# A minibinder against the Rho-GAP domain of Graf

The target is the Rho-GAP domain of Graf, a Rho GTPase-activating protein from Drosophila melanogaster. The site combines nonpolar helix surfaces with charged side chains and neighboring loops.

Target sequence: YHLDEAGFMFIRRCIQVLEIRGLEDEGIYRKSGVGTKISKLLALGLNQKESDDVFVDDKYRDLMESNTIASALKMYLRNLNEPLMTYQYHSDFIEAAKQETLNQRVNEVHKLVYKLPQPNFQMLDMVICHLTDVSRKYEKNKMSVFNLGVVFGPTLLRPREESVAAILDIKFNNIVINILIDNYERIF

The starting binder, 88 residues long: SSEELLRILLKKLVGSVEVKKISSESVDEESEESLLEKVEKENEDSIPNLWRVKFGGKRYLVIFVYKFDKDGFLKPVPQGAILIELLN

Backbone model:
Amino acid sequence: YHLDEAGFMFIRRCIQVLEIRGLEDEGIYRKSGVGTKISKLLALGLNQKESDDVFVDDKYRDLMESNTIASALKMYLRNLNEPLMTYQYHSDFIEAAKQETLNQRVNEVHKLVYKLPQPNFQMLDMVICHLTDVSRKYEKNKMSVFNLGVVFGPTLLRPREESVAAILDIKFNNIVINILIDNYERIF
Amino acid sequence: SSEELLRILLKKLVGSVEVKKISSESVDEESEESLLEKVEKENEDSIPNLWRVKFGGKRYLVIFVYKFDKDGFLKPVPQGAILIELLN
């Protein structure tokens, strides 16, 4: 997938639906949708014709399940040709998460977010804003900031080199996402 | 072997490692999603987390499995991993 206008529209529409009807669903982003429905939603949503809107047409109502939409959103982001937080800054984000104090970690992550190309920043802003809303409904959905970090860590932030060293740093990958969600208003 | 060394490294990070071999020449988005769905169904109330790894001239998938505790909170470290060698 490409970080392009179709992708922005698709993610925006997914978030719109989930913000209205999905935030209180237990295990949102944890529970998987049905694979064939996810693939169909992605194909239709990324290749929308003006006369055939997958998000509103009654013939696609069975694709509008929260877990299907959440899984399609994750699948788009995970399978971008370059990760949303870029290959260039991957090691810098990991090193930021290794700083000794919380304030140092947040400050370094904040600086790095503003180095991202503008399309990447805009998509990250939209996604993290949504994840903040999800985490605020924790009492209903059981998805803490930590849970969302586990789900979105490898989805948003992955190395160019598929090395063993990268997977040994898995907790720092998740910590970067925790920082983004916990400090959304300060960073964005 | 590279598989055995990788398994030892993963075992230090998690409590258990299951090893599998899959005859696959490609790792695409559909095959990875099918693996994640299968792991989720086989591990009640878990979050699977998939990584691609190249090591010792071979390709692997590593799926970390985070499980929920009795109170519905996700445990802070993965409880297991599935190491999959992609056979050519």
């Amino acid at each position: 997938y490409h970080l392009d206008e179709a992708g922005f529209m698709f993610i925006r529409r997914c978030i719109q639906v989930l913000e209205i009807r999905g935030l209180e669903d237990e295990g949102i982003y944890r529970k998987s949708g049905v694979g064939t429905k996810i693939s169909k939603l992605l194909a239709l949503g990324l290749n929308q014709k003006e006369s055939d809107d997958v998000f509103v047409d009654d013939k696609y109502r069975d694709l509008m399940e929260s877990n299907t939409i959440a899984s399609a959103l994750k699948m788009y982001l995970r399978n971008l040709n370059e990760p949303l937080m870029t290959y260039q800054y991957h090691s810098d984000f990991i090193e930021a998460a290794k700083q000794e104090t919380l304030n140092q970690r947040v400050n370094e992550v904040h600086k790095l977010v503003y180095k991202l190309p503008q399309p990447n920043f805009q998509m990250l802003d939209m996604v993290i804003c949504h994840l903040t809303d999800v985490s605020r409904k924790y009492e209903k959905n059981k998805m803490s900031v930590f849970n969302l970090g586990v789900v979105f860590g490898p989805t948003l932030l992955r190395p160019r080199e598929e090395s063993v060293a990268a997977i040994l740093d898995i907790k720092f990958n998740n910590i970067v996402i925790n920082i983004l969600i916990d400090n959304y208003e300060r960073i964005f | 072997s590279s598989e055995e060394l990788l398994r030892i490294l993963l075992k230090k990070l998690v409590g258990s490692v299951e090893v599998k071999k899959i005859s696959s020449e490609s790792v695409d988005e559909e095959s990875e999603e099918s693996l994640l769905e299968k792991v989720e169904k086989e591990n009640e109330d878990s979050i699977p987390n998939l990584w691609r790894v190249k090591f010792g001239g071979k390709r692997y998938l590593v799926i970390f499995v985070y499980k929920f505790d009795k109170d519905g909170f996700l445990k802070p470290v993965p409880q297991g991993a599935i190491l999959i060698e992609l056979l050519n």

Initially, the binder's strands cover target V150, V164, I167 and I170, while its second helix pairs glutamates with target R78. All structures and outcomes here are model predictions, not experimental results. Each mutant is built on the running best and compared with it; residues belong to the binder unless assigned to the target.

## The nonpolar patch around target I167

The first mutant combines L6->N, F64->R and P76->Y. L6 rests against target V164, F64 covers target I167 and I170, and P76 grazes target F146. Applied to this binder, the set is predicted to be strongly detrimental to binding. No reliable pose emerges. Putting polar groups on a nonpolar patch is a plausible cause, although no change is isolated.

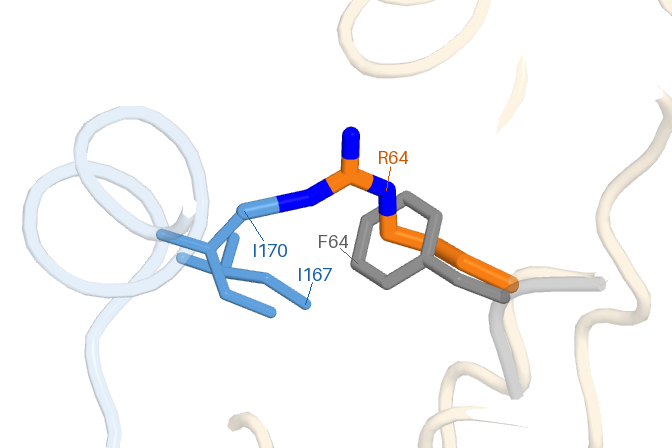
F64->R beside target I167 and I170, with the old side chain gray, the new one orange and target residues blue. The close-ups each come from a single predicted structure, whose polar contacts are dashed; the discussion ignores those that don't recur across predictions.

W51->R replaces a second-strand tryptophan that touches target P154, I167, I170 and N173. This mutant is classified as affinity-enhancing in the prediction and becomes the running best. R51 lies against target P159 and I167 and forms a salt bridge with target E162. Arginine probably suits this boundary because its hydrocarbon stem can pack while its tip pairs with an acid.

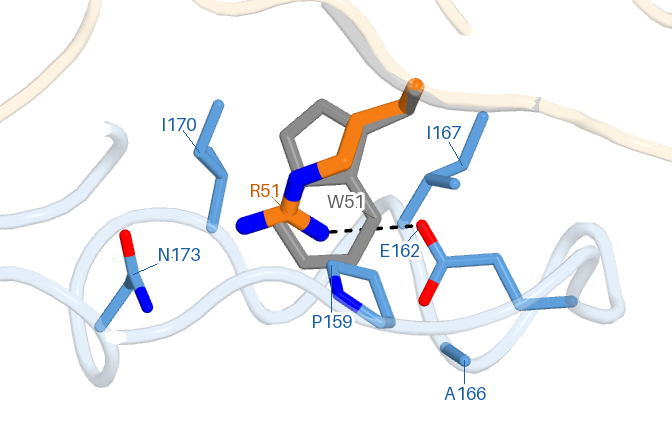
W51->R near target P159, E162 and I167, with the old binder laid onto the new pose.

## The second strand and its surroundings

I47->M, N49->L and R52->N alter the same strand. I47 touches target V150 and V151, and N49 meets target P154 and I170. R52 sits near the like charge of target R158 and shares a backbone hydrogen bond with target E162. As far as predicted binding goes, the combination is detrimental and is dropped. M47 and L49 keep their predecessors' partners, but N52 lacks the backbone bond, and D45 loses its salt bridge with target R30. These losses may outweigh any relief of repulsion.

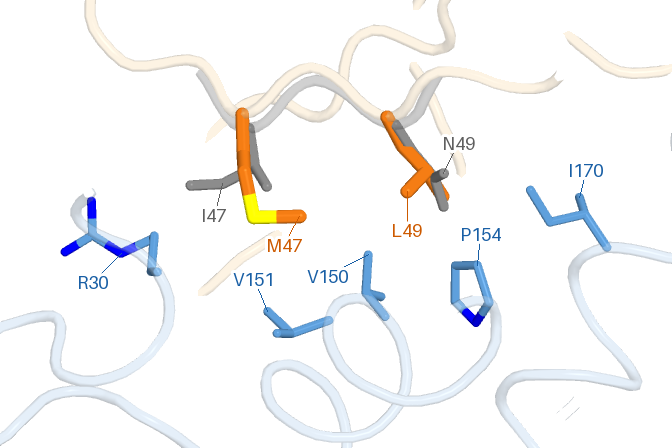
I47->M and N49->L near target R30, V150 and P154, with the old binder overlaid.

E29->A trims a second-helix glutamate that has no steady target contact in the running best. The change is predicted to be neutral for binding and is not kept. Alanine also finds no partner, which likely explains the indifference.

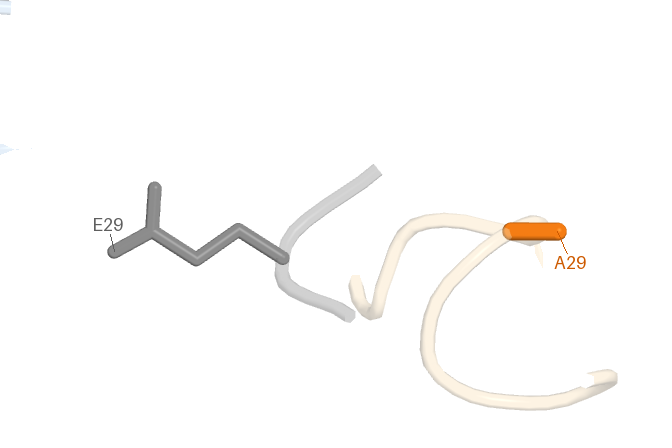
E29->A with the old binder overlaid and no target residue close enough to draw.

L13->S, F55->W and P76->A come together. L13 touches target L168, F55 meets target V164, and P76 brushes target F146, K171 and N174. The predicted classification is strongly affinity-reducing, and the mutant is discarded. The binder cannot be placed with confidence, so lost packing at position 13 or crowding at 55 remains conjecture.

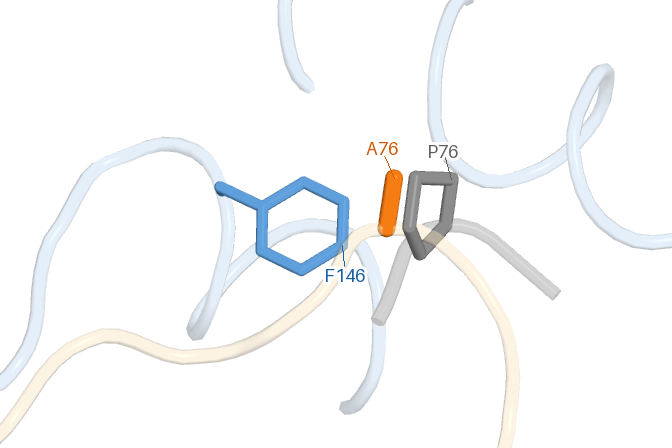
P76->A beside target F146.

S24->T adds a methyl group to a loop residue without a lasting target contact. For modelled binding, the change is neutral, and serine stays. Threonine likewise remains out of contact, presumably too distant to matter.

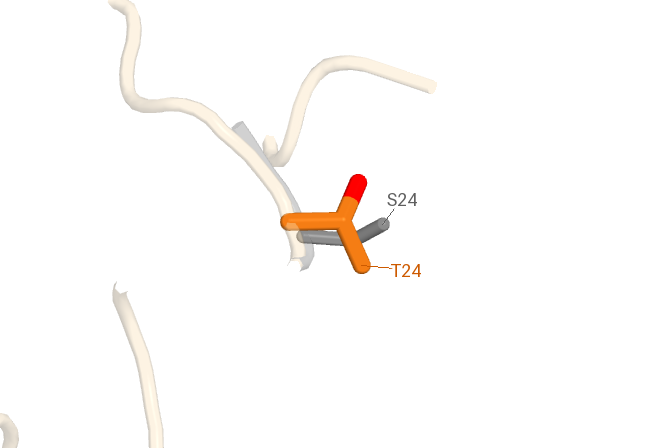
S24->T, with no target residue near enough to show.

E33->Y and D45->Q replace acids that form salt bridges with target R78 and R30, respectively, while F55->R replaces the ring against target V164. Together they are predicted to be highly detrimental to binding and are not retained. No dependable pose results. Removing two charge pairs and bringing a charge to a nonpolar surface could both contribute.

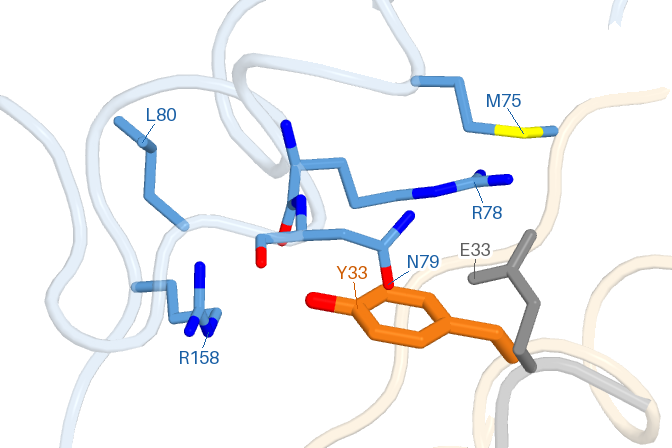
E33->Y near target M75, R78 and N79, with the mutant laid onto the earlier pose.

## The loop beside target F146 and N147

The next mutant carries K20->E, L74->A and V77->L. Loop residue L74 lies against target F146, N147 and V150; K20 and V77 have no steady target partners. The prediction classifies it as strongly affinity-enhancing, and all three changes enter the running best. A74 keeps those contacts and adds a backbone hydrogen bond to target N147. L77 grazes target I170 and K171, E20 remains out of contact, and V62 and F73 gain packing on target I167 and Y138, respectively. A smaller residue at 74 may let the loop settle closer, but the credit belongs to the set.

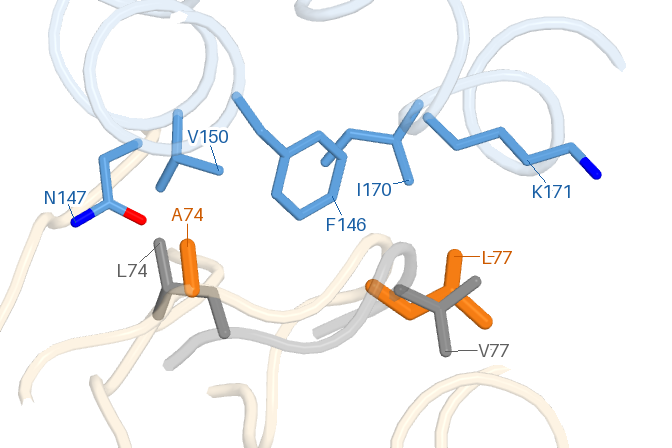
L74->A and V77->L with target F146, N147, V150, I170 and K171.

E37->K, R52->P and P76->L follow. E37 lightly touches target M75 and R78, R52 has its backbone bond to target E162, and P76 rests on target F146. As far as predicted binding goes, this set is very detrimental and is dropped. L76 reaches target K171 and I175 as well, but the backbone bond at 52 disappears, as does the salt bridge from E40 to target R78. Proline lacks an amide hydrogen and may disrupt the strand's pairing.

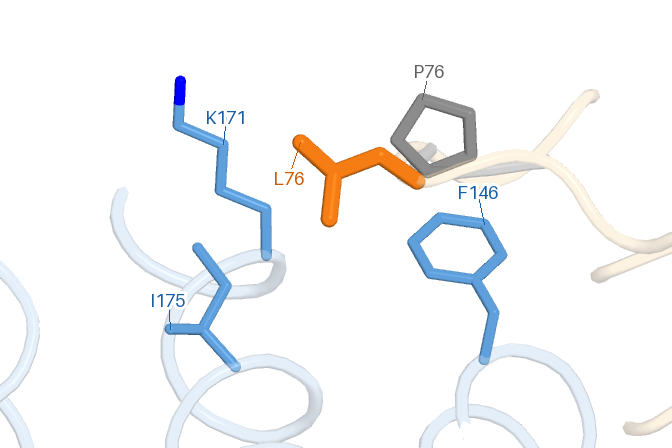
P76->L among target F146, K171 and I175.

## The surface around target V150 and P154

L5->K and E25->S, at positions without steady target contacts, accompany N49->Q, whose asparagine touches target P154. Applied together, they are predicted to be strongly detrimental to binding, leaving the running best unchanged. Q49 hydrogen-bonds to target N174 and the backbone of target V150, but the pose shifts and the second helix loses contacts with target R78 and N79.

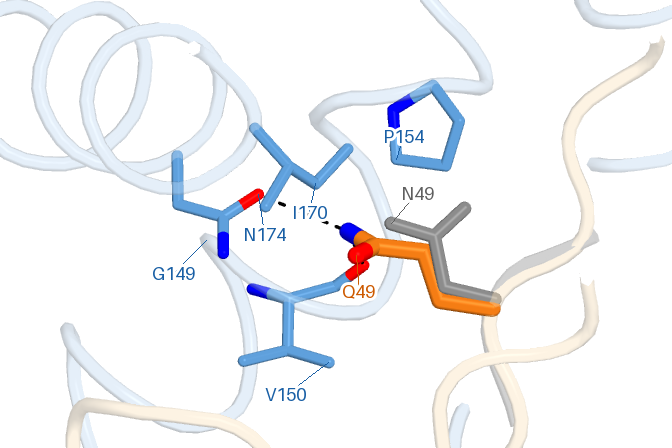
N49->Q near target V150, P154 and N174, with the old binder overlaid.

N49->Q alone lengthens that same side chain beside target P154. Its computed classification is strongly affinity-reducing, so asparagine stays. The new hydrogen bonds, the shift and the helix losses all recur, showing that this change suffices. Glutamine apparently gains local bonds at the expense of the wider fit.

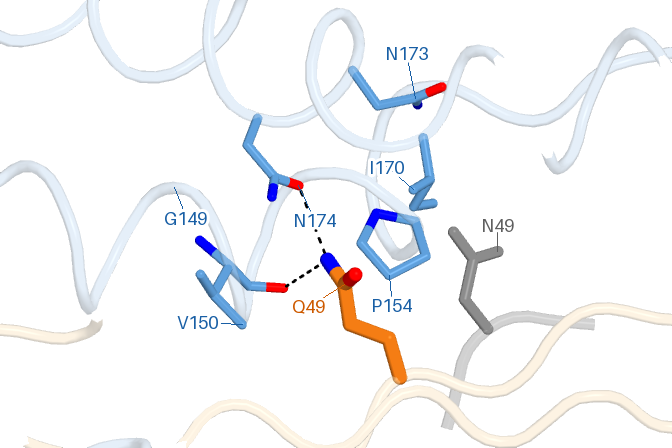
N49->Q among target V150, P154, I170 and N174.

Another mutant joins L6->I, E37->K and I47->V. L6 contacts target V164, E37 skims target M75 and R78, and I47 meets target V150 and V151. For predicted binding, the combination is neutral and is not adopted. I6 and V47 keep the same partners, K37 settles against target M75, and V62 loses target I167. Largely preserved packing fits the result, though opposing effects could also cancel.

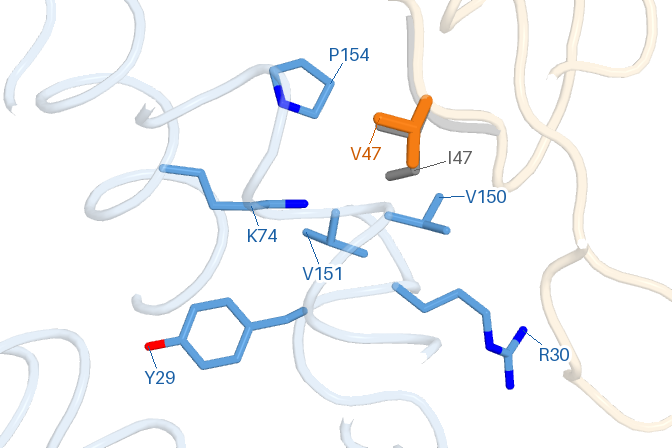
I47->V near target R30, V150 and V151.

I47->V next appears with F68->L and K75->A. Alongside I47 on target V150 and V151, F68 touches target R30 and N147, and K75 brushes target F146 and V150. These changes are predicted to be highly detrimental to binding and are discarded. The pose moves: V47 loses target V151, L68 loses target N147, and L36 and E40 release target R78. Shrinking several side chains together may remove support for the binder's orientation.

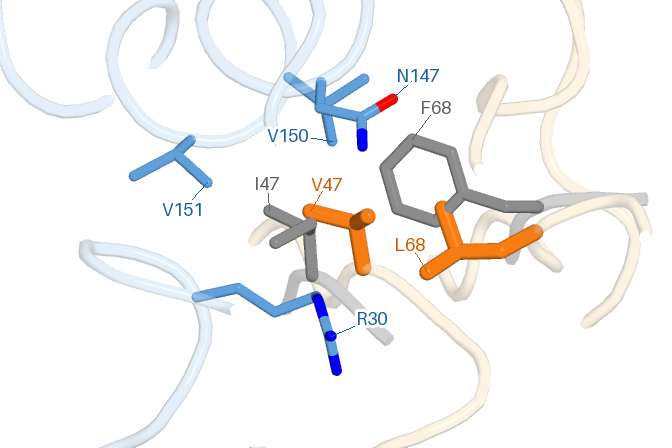
I47->V and F68->L near target R30, N147, V150 and V151, with the old binder overlaid.

By itself, I47->V removes one carbon from the side chain facing target V150 and V151. The prediction classifies it as affinity-reducing, and isoleucine stays. The partners are unchanged, so contacts do not explain the loss. Valine may fill the space less well, a cost that L6->I or E37->K perhaps offsets in the earlier mutant.

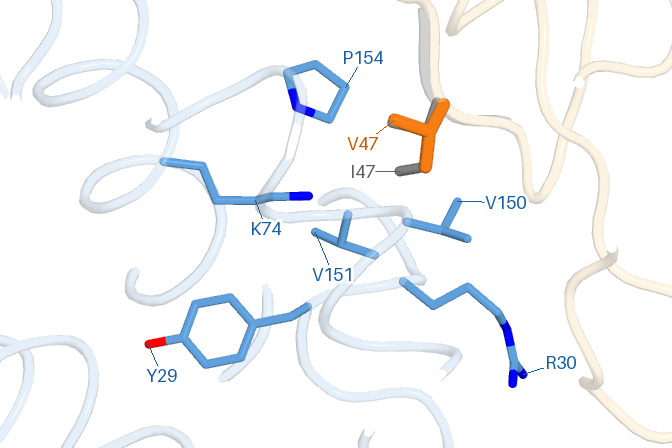
I47->V with target Y29, V150, V151 and P154.

## The acidic loop at target E161 and E162

D45->G, K54->E and R59->A alter three charged residues. D45 grazes target R30 and K31, K54 touches target E161 and bonds backbone to backbone with target E162, and R59 just reaches target E161. As far as expected binding goes, the set is strongly detrimental and is rejected. Neither E54 nor A59 holds a target contact, while G45 only brushes target R30. Repulsion between E54 and the acidic loop is a reasonable but unisolated explanation.

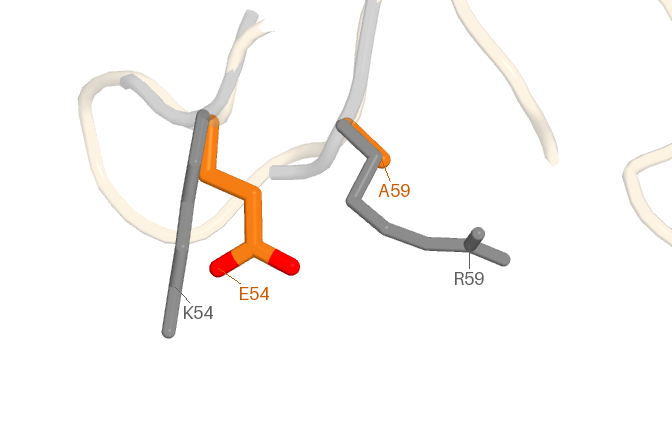
K54->E and R59->A, with the old binder overlaid and no target residue close enough to draw.

## The interface as a whole

The best design overall carries K20->E, W51->R, L74->A and V77->L. It has a confidently modelled interface and is predicted to bind far better than the starting binder.

Final sequence: SSEELLRILLKKLVGSVEVEKISSESVDEESEESLLEKVEKENEDSIPNLRRVKFGGKRYLVIFVYKFDKDGFAKPLPQGAILIELLN

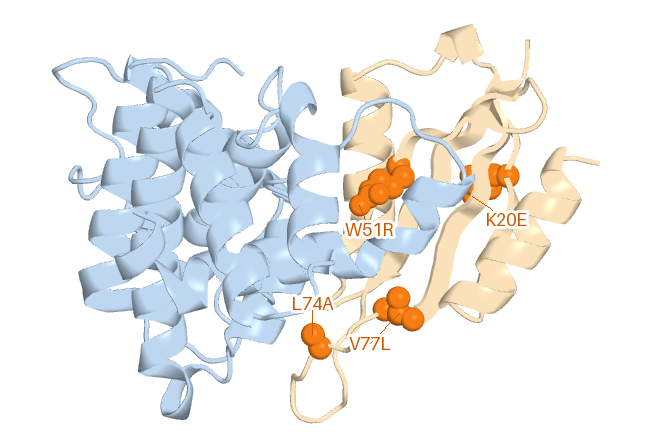
The final complex, with the target pale blue, the binder pale orange and side chains that differ from the start as orange spheres.

The predictions favor nonpolar cover for target V164, I167, L168 and I170, supplied by binder L6, L13, V53, F55, V62 and F64. Near target V150 and P154, they prefer isoleucine to valine at 47 and asparagine to glutamine at 49. A small residue at 74 appears to suit the surface at target N147, although that evidence comes from a combined change.

Around this core, they favor complementary charge: R51 and K54 toward the target's acidic loop, and E33 and E40 toward target R78, with the backbones of 52 and 54 bonded to target E162. They disfavor mutants that put polar residues on the nonpolar patch, proline at 52 or an acid at 54, and those that gain local hydrogen bonds while displacing the rest of the binder.